Designing an antibody against a T9SS type A sorting domain

How does an antibody grip a surface where hydrophobic side chains sit among charges and exposed backbone? It has to cover the greasy parts while giving every polar group it buries a partner. That is the problem on our target, a T9SS type A sorting domain-containing protein from the Bacteroidota/Chlorobiota group. All structures and outcomes here are a model's predictions, and none is a laboratory measurement.

The target sequence: MHSPTSAKREAPWTAPEVAEVVVAPNPTNGKTIIRCTAVAVPEAVVDIVDLQGNIVATQRGVTTADKTLEVEFNASDVAAGTYHYRVSADRKQLATGSFTVIK

The starting antibody Fv: VH: EVKLVESGGGLVQPGGSLTLSCATSGFTFKKYLIYWVRQTPEKRLEWVAYIDRNGNETYYSDAVKGRFTISRDNAKNTLFLQMSRLKSEDTAVYYCARYQSQALRYWGQGTSVTVSS VL: DVVMTQTPLSLPVSLGDQASISCRSSQSLVDFYGTNSLHWYLQKPGQSPKLLIYKVSNRASGVPDRFSGSGSGTDFTLKISRVEAEDLGVYFCSQIFMPPYVTFGGGTKLEIK

Backbone model:
Amino acid sequence: MHSPTSAKREAPWTAPEVAEVVVAPNPTNGKTIIRCTAVAVPEAVVDIVDLQGNIVATQRGVTTADKTLEVEFNASDVAAGTYHYRVSADRKQLATGSFTVIK
Amino acid sequence: EVKLVESGGGLVQPGGSLTLSCATSGFTFKKYLIYWVRQTPEKRLEWVAYIDRNGNETYYSDAVKGRFTISRDNAKNTLFLQMSRLKSEDTAVYYCARYQSQALRYWGQGTSVTVSS
Amino acid sequence: DVVMTQTPLSLPVSLGDQASISCRSSQSLVDFYGTNSLHWYLQKPGQSPKLLIYKVSNRASGVPDRFSGSGSGTDFTLKISRVEAEDLGVYFCSQIFMPPYVTFGGGTKLEIK
Repeated sequence: MHSPTSAKREAPWTAPEVAEVVVAPNPTNGKTIIRCTAVAVPEAVVDIVDLQGNIVATQRGVTTADKTLEVEFNASDVAAGTYHYRVSADRKQLATGSFTVIK
Repeated sequence: EVKLVESGGGLVQPGGSLTLSCATSGFTFKKYLIYWVRQTPEKRLEWVAYIDRNGNETYYSDAVKGRFTISRDNAKNTLFLQMSRLKSEDTAVYYCARYQSQALRYWGQGTSVTVSS
Repeated sequence: DVVMTQTPLSLPVSLGDQASISCRSSQSLVDFYGTNSLHWYLQKPGQSPKLLIYKVSNRASGVPDRFSGSGSGTDFTLKISRVEAEDLGVYFCSQIFMPPYVTFGGGTKLEIK
């Protein structure tokens, strides 16, 4: 489960439209899968961003009937380090998080 | 020495077509996301289109969606904007601009497109 | 759909004056890094826009220290401590809170009285 802290410090936790994102393998030295569940949109885009804010990959996923969306990222062509993912659709950020690339 | 040079602008009638090019040098083109941005005669700046590093993901502003196609040739370090069904509202100077670290860091000199009957 | 509002539209100054330009966004520009995705560009007469300040307060390479940016959330300011002739032109603020979506302010023309 990703952090529920998208609201103010006193705001109650509310159920997000994308409830959980798992990156596996994490760490990764090659291909990894970014898997989103409880996805309420028919498709979404996953951007992979380095710590400088550069987008190193963009992957589009289609949501399956069980409300799951998966995209593949191939880490072979990027430097080792911490990377962020951003899941978005319809001009809205649905989820963010991080994972580690090793070599 | 980052350079972006737009070309292919001109005068065109409404309903016509035009393809713009952006030749780049001084950087590893295939590593960067690139925008087309236009400046209207009223001097307003508007994003037009965006393409990811490998050309797989393309995005368009609502004003041009369905009429314009952005593409890139990474072997030739060149970005393209194919424009069709042009309208007077498309009259602008068109720039290519390199996205870097959340900003449009480098801009070309622009190429002028005039859509007039 | 983030609207960027710049004021003033025209800013006449004498050389050596301080100048201040305001930019307001219709929503918070804090990105997922916890920084604000607000940038300033200068377009000198006859030229294309050039990046002046990125992420509120970071000067681009070669930009003199008389330029400073400040603000957070929705309200941002560009200041020029001592205007020089080479600073004349049109200043634009811009946001890229979530690529690919970019919007620009309407511009502020800095010109001599």

Antibody residues are marked HC for heavy chain or LC for light chain and numbered sequentially along each; residues without a chain label are the target's. Each trial mutates the incumbent, the best design so far.

Trial 1. We begin in CDR-L1 with LC F32W and LC Y33W. The phenylalanine rests on H84, R86 and T96, while the tyrosine covers V49 and G53 and hydrogen-bonds to the D50 backbone. Predicted affinity holds level, so the starting design stays. LC W32 trades R86 for G97, and LC W33 keeps only V49. Larger rings apparently add no useful contact.

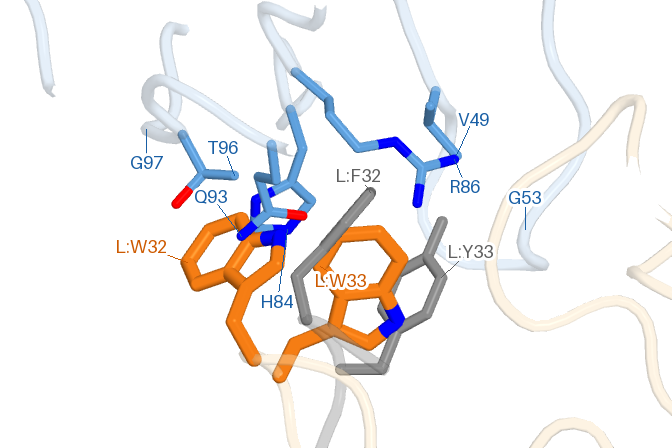
LC F32W and LC Y33W near V49, H84, R86 and T96, with old side chains gray, new ones orange and target residues blue. Only one of the repeated predictions is pictured each time, with dashes for its possible hydrogen bonds; the text follows the consensus of the predictions, so the two can differ.

Trial 2. HC E57W, in CDR-H2, replaces a glutamate that lies against T58 and forms a salt bridge with R60. This is expected to hurt. Tryptophan touches both residues and bonds to the T58 backbone, but that probably cannot repay the lost charge pair.

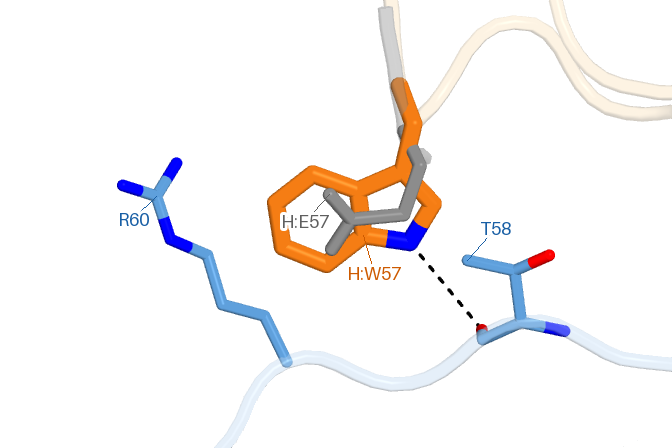
HC E57W beside T58 and R60.

Trial 3. LC Y101D puts an acid in CDR-L3, where tyrosine leans on R91. By the model, binding is about as likely as before. Aspartate forms a salt bridge with R91, and LC M98 gains contact with R86. An exposed charge pair may be worth no more than the ring it replaces.

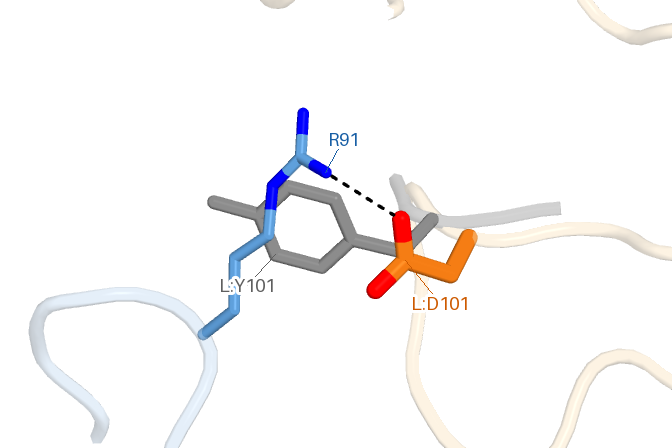
LC Y101D beside R91.

Trial 4. HC Q100S shortens a CDR-H3 residue that grazes N54, and LC M98Y replaces a CDR-L3 methionine lying along R91 and K92. Predicted affinity falls sharply. The model cannot place the antibody reliably, so we have no contacts to interpret and cannot blame either mutation alone.

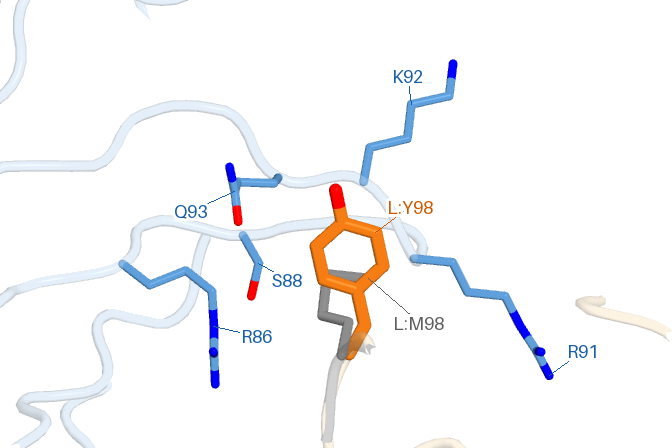
LC M98Y, laid onto the earlier design's pose, near R86, S88, R91 and K92.

Trial 5. HC Y59R alters a CDR-H2 tyrosine that just brushes V45, T58 and R60. The change is computed to be neutral. Arginine puts positive charge near R60, which this peripheral position seems to tolerate.

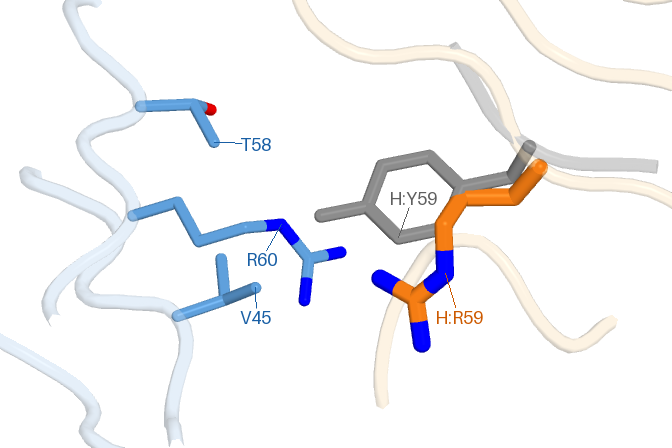
HC Y59R near V45, T58 and R60.

Trial 6. LC F32I removes the ring over H84, R86 and T96, and LC P99R replaces a CDR-L3 proline that sits against I55. This variant is far less likely to bind, by the model. Its docking is uncertain. Losing the flat ring, or pushing a charge toward isoleucine, could each be responsible.

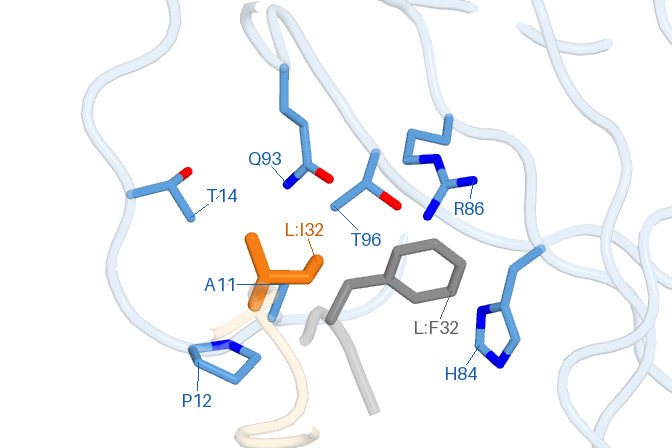
LC F32I with H84, R86 and T96 among the target residues drawn.

Trial 7. HC D52S changes a CDR-H2 aspartate with marginal contact to T58, while LC P99T again replaces the proline on I55. The pair is expected to reduce affinity greatly. Once more, no dependable complex emerges. Both proline replacements accompany a collapse, suggesting that its ring shapes the loop, though neither is tested alone.

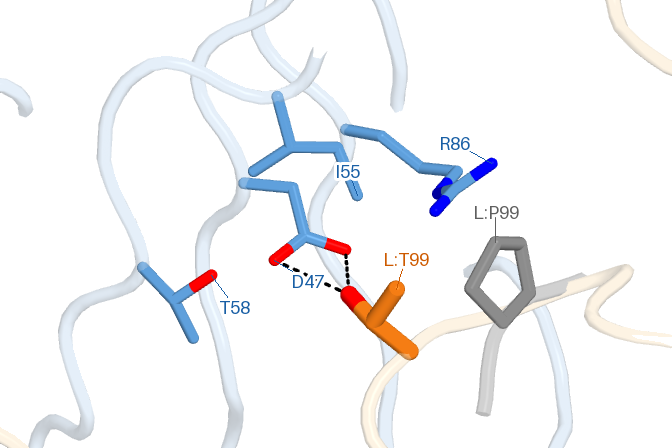
LC P99T with D47, I55, T58 and R86.

Trial 8. HC R53Y, in CDR-H2, replaces an arginine that contacts V56 and hydrogen-bonds to its backbone. The swap is computed to be unfavorable. Tyrosine touches I55 and V56 but bonds to the I55 backbone instead, and HC K65 ends up near the like-charged R91. Arginine's flexible reach may suit this strand edge better.

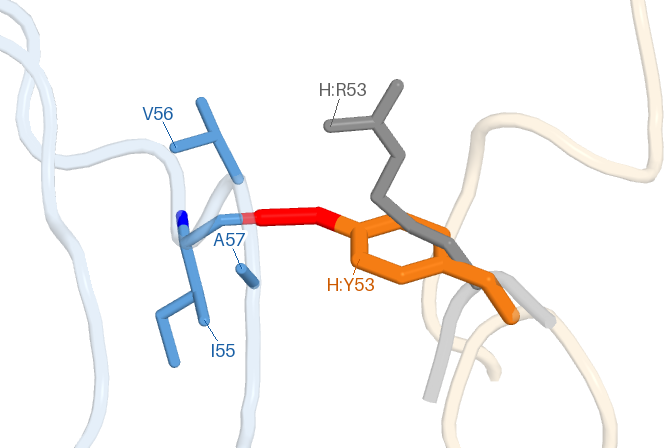
HC R53Y beside I55, V56 and A57.

Trial 9. HC D52T revisits the aspartate grazing T58, together with LC V30L, at a CDR-L1 position with no persistent target contact. Predicted affinity rises, and both mutations enter the incumbent. Threonine settles against T58, while the leucine still makes no steady contact. Two hydrogen bonds to target backbone appear, from HC N56 to T58 and from HC Y99 to G53. An uncharged, branched side chain plausibly fits the strand better, but the leucine could contribute indirectly.

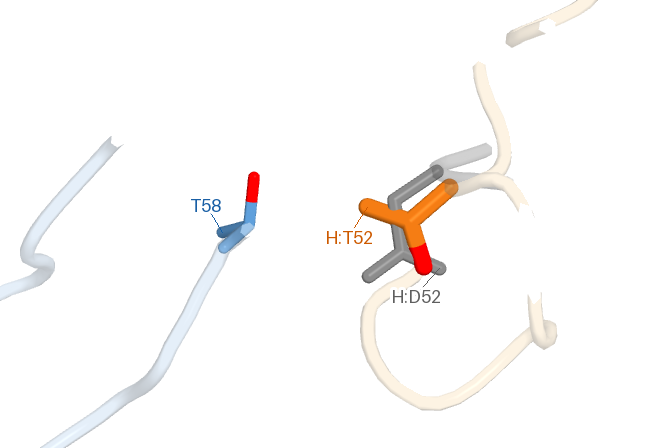
HC D52T beside T58.

Trial 10. HC E57Q neutralizes the partner of R60, and HC Q102G strips a CDR-H3 side chain resting on G53. Together they are expected to hurt. HC Q57 keeps only T58, and the glycine scarcely reaches G53. The bond from HC Y99 to G53 also goes, as does contact between LC F32 and H84. The causes are entangled, but as in trial 2, losing the salt bridge accompanies a setback.

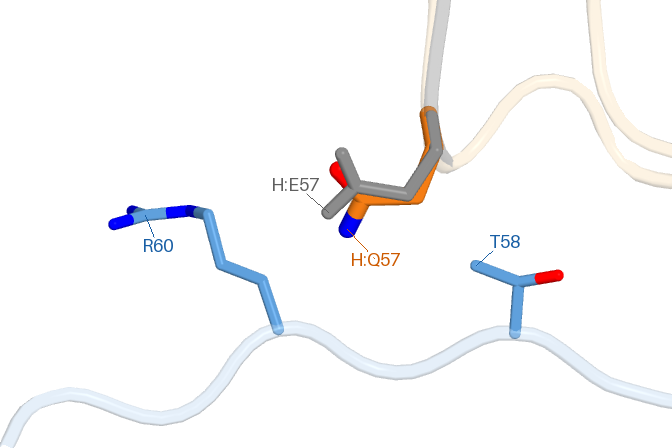
HC E57Q beside T58 and R60.

Trial 11. HC N56D changes the CDR-H2 asparagine now bonded to the T58 backbone. Binding becomes less likely, by the model. Aspartate holds no lasting contact. The two side chains are nearly the same shape, so the likely difference is the amide's ability to donate a hydrogen bond.

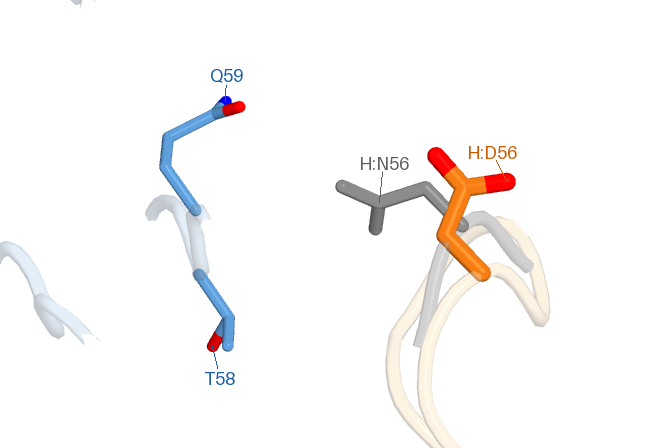
HC N56D near T58 and Q59.

Trial 12. HC L33V trims a CDR-H1 leucine that presses on I55. This is expected to enhance affinity, and the valine is carried forward. It touches I55 only lightly, and HC Y99 loses its bond to G53. The contacts do not explain the gain; relief of crowding is one possibility.

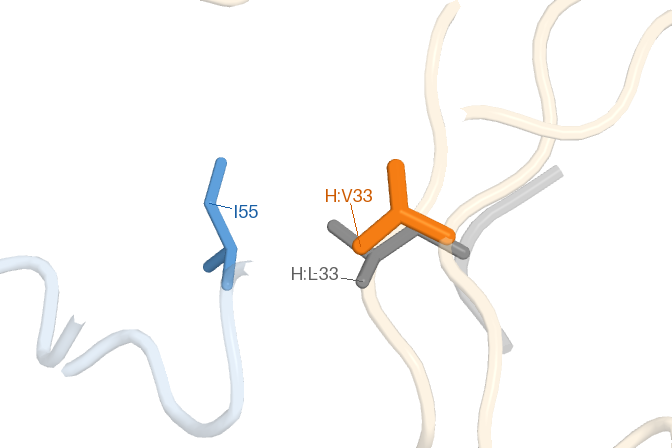
HC L33V beside I55.

Trial 13. LC Y33L replaces a tyrosine that by now rests on H84, and LC M98Q replaces the methionine along R91, K92 and Q93. The combination is computed to be favorable and becomes the incumbent. Leucine keeps H84, while glutamine stays against R91 and hydrogen-bonds to the D90 backbone. LC F32 gains V49, although HC D62 loses a salt bridge with R91. An amide may suit this polar loop better than methionine, but the two mutations share the credit.

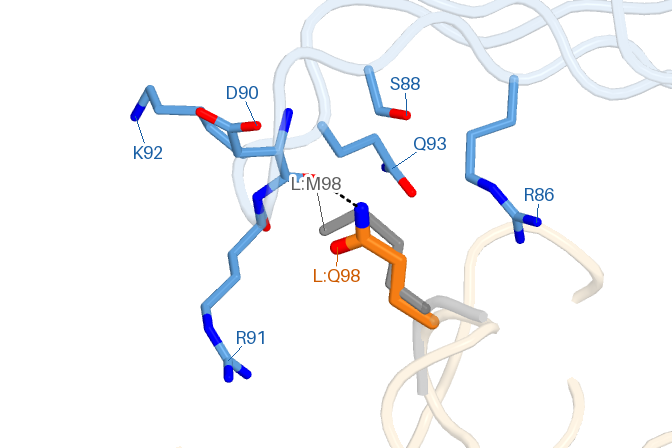
LC M98Q near D90, R91, K92 and Q93.

Trial 14. HC R53L removes the arginine bonded to the V56 backbone, and LC L33H replaces the new leucine on H84. Predicted affinity falls steeply. The model finds no convincing arrangement. A leucine side chain cannot hydrogen-bond, which fits the lesson of trial 8, though the histidine may also matter.

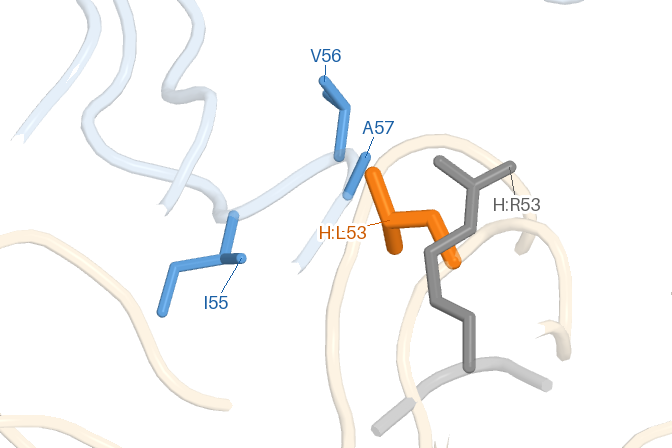
HC R53L near I55, V56 and A57.

Trial 15. HC S101T alters a CDR-H3 serine whose backbone bonds to N54, and LC Y101W enlarges the ring against D90 and R91. Binding is no more or less likely, by the model, so the incumbent stands. Both residues keep their contacts, and LC Q98 adds a hydrogen bond to S88. These positions appear permissive.

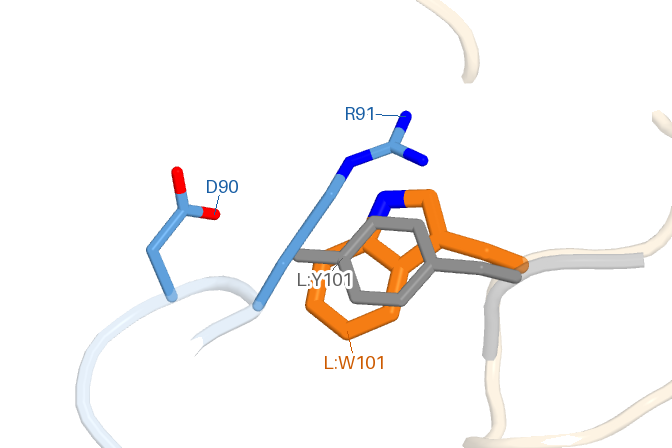
LC Y101W beside D90 and R91.

Trial 16. HC S101R puts a much longer side chain on the same residue bonded to N54. Predicted affinity is essentially unchanged. Arginine reaches Q52 and the bond persists. Because the antibody's main chain makes that bond, the side chain probably matters little.

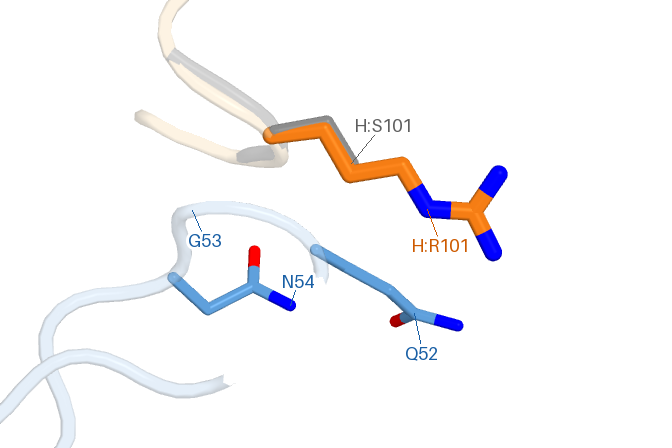
HC S101R near Q52, G53 and N54.

Trial 17. HC Y50F removes a hydroxyl from a CDR-H2 ring skimming I55, and HC Q100N shortens the glutamine at the fringe of N54. The pair is expected to reduce affinity. Phenylalanine still skims I55, asparagine bonds to N54, and LC L33 gains V49, but LC Q98 loses its bond to the D90 backbone. That distant loss may outweigh the local gains.

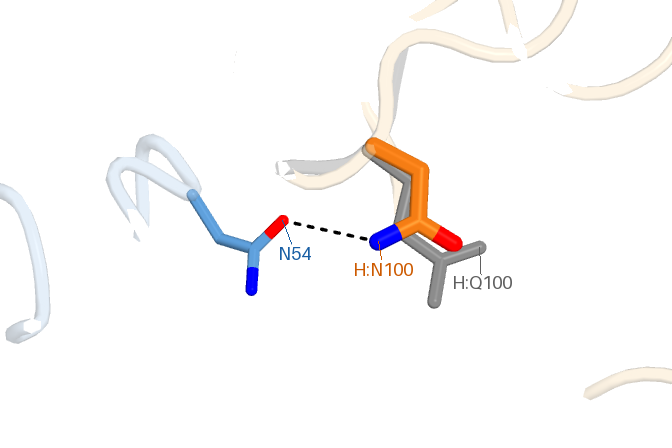
HC Q100N beside N54.

Trial 18. HC Y99H changes a CDR-H3 tyrosine that lies on I55 and, in the current incumbent, again bonds to the G53 backbone. The effect is computed to be negligible, and tyrosine stays. Histidine keeps I55 without the bond, suggesting that the ring contact matters more.

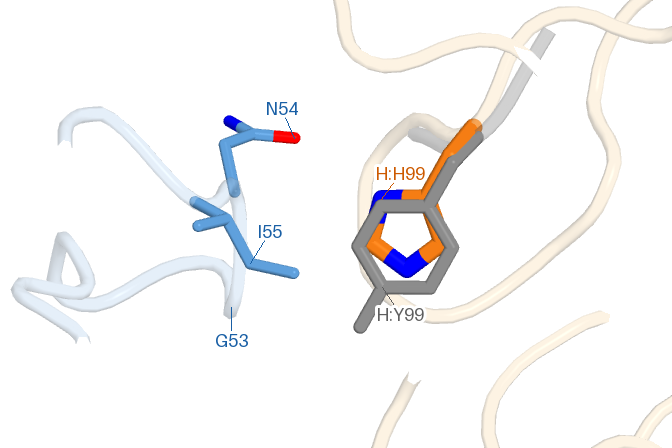
HC Y99H near G53, N54 and I55.

The best design overall comes from trial 13 and carries HC L33V, HC D52T, LC V30L, LC Y33L and LC M98Q. It is far more likely to bind than the starting antibody, by the model, and its interface is predicted with confidence.

The final sequence: VH: EVKLVESGGGLVQPGGSLTLSCATSGFTFKKYVIYWVRQTPEKRLEWVAYITRNGNETYYSDAVKGRFTISRDNAKNTLFLQMSRLKSEDTAVYYCARYQSQALRYWGQGTSVTVSS VL: DVVMTQTPLSLPVSLGDQASISCRSSQSLLDFLGTNSLHWYLQKPGQSPKLLIYKVSNRASGVPDRFSGSGSGTDFTLKISRVEAEDLGVYFCSQIFQPPYVTFGGGTKLEIK

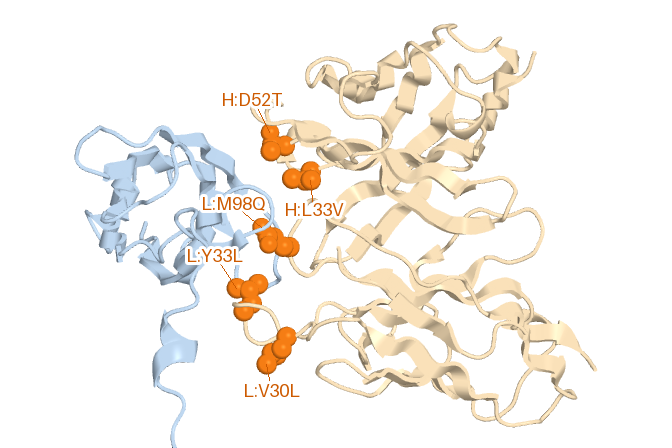
The final complex, with the target pale blue, the antibody pale orange and side chains that differ from the start as orange spheres.

So what does this target want? Along the strand from I55 to R60, the predictions favor polar partners for the backbone, with HC R53 at V56 and HC N56 at T58. They also favor the compact HC T52 against T58 and an acid, HC E57, opposite R60. Around I55 they favor modest hydrophobic cover from HC V33, LC P99 and a ring at HC 99.

On the light chain side, the preferred design sets LC F32 and LC L33 against H84 and offers the LC Q98 amide to the D90 backbone, though the evidence comes from paired mutations. HC 59, HC 101 and LC 101 tolerate variety without predicted gain. The predictions argue against removing the acid at HC 57, adding one at HC 56 or replacing HC R53, and more tentatively against disturbing LC P99. Extra bulk or an extra hydrogen bond is not, by itself, expected to help.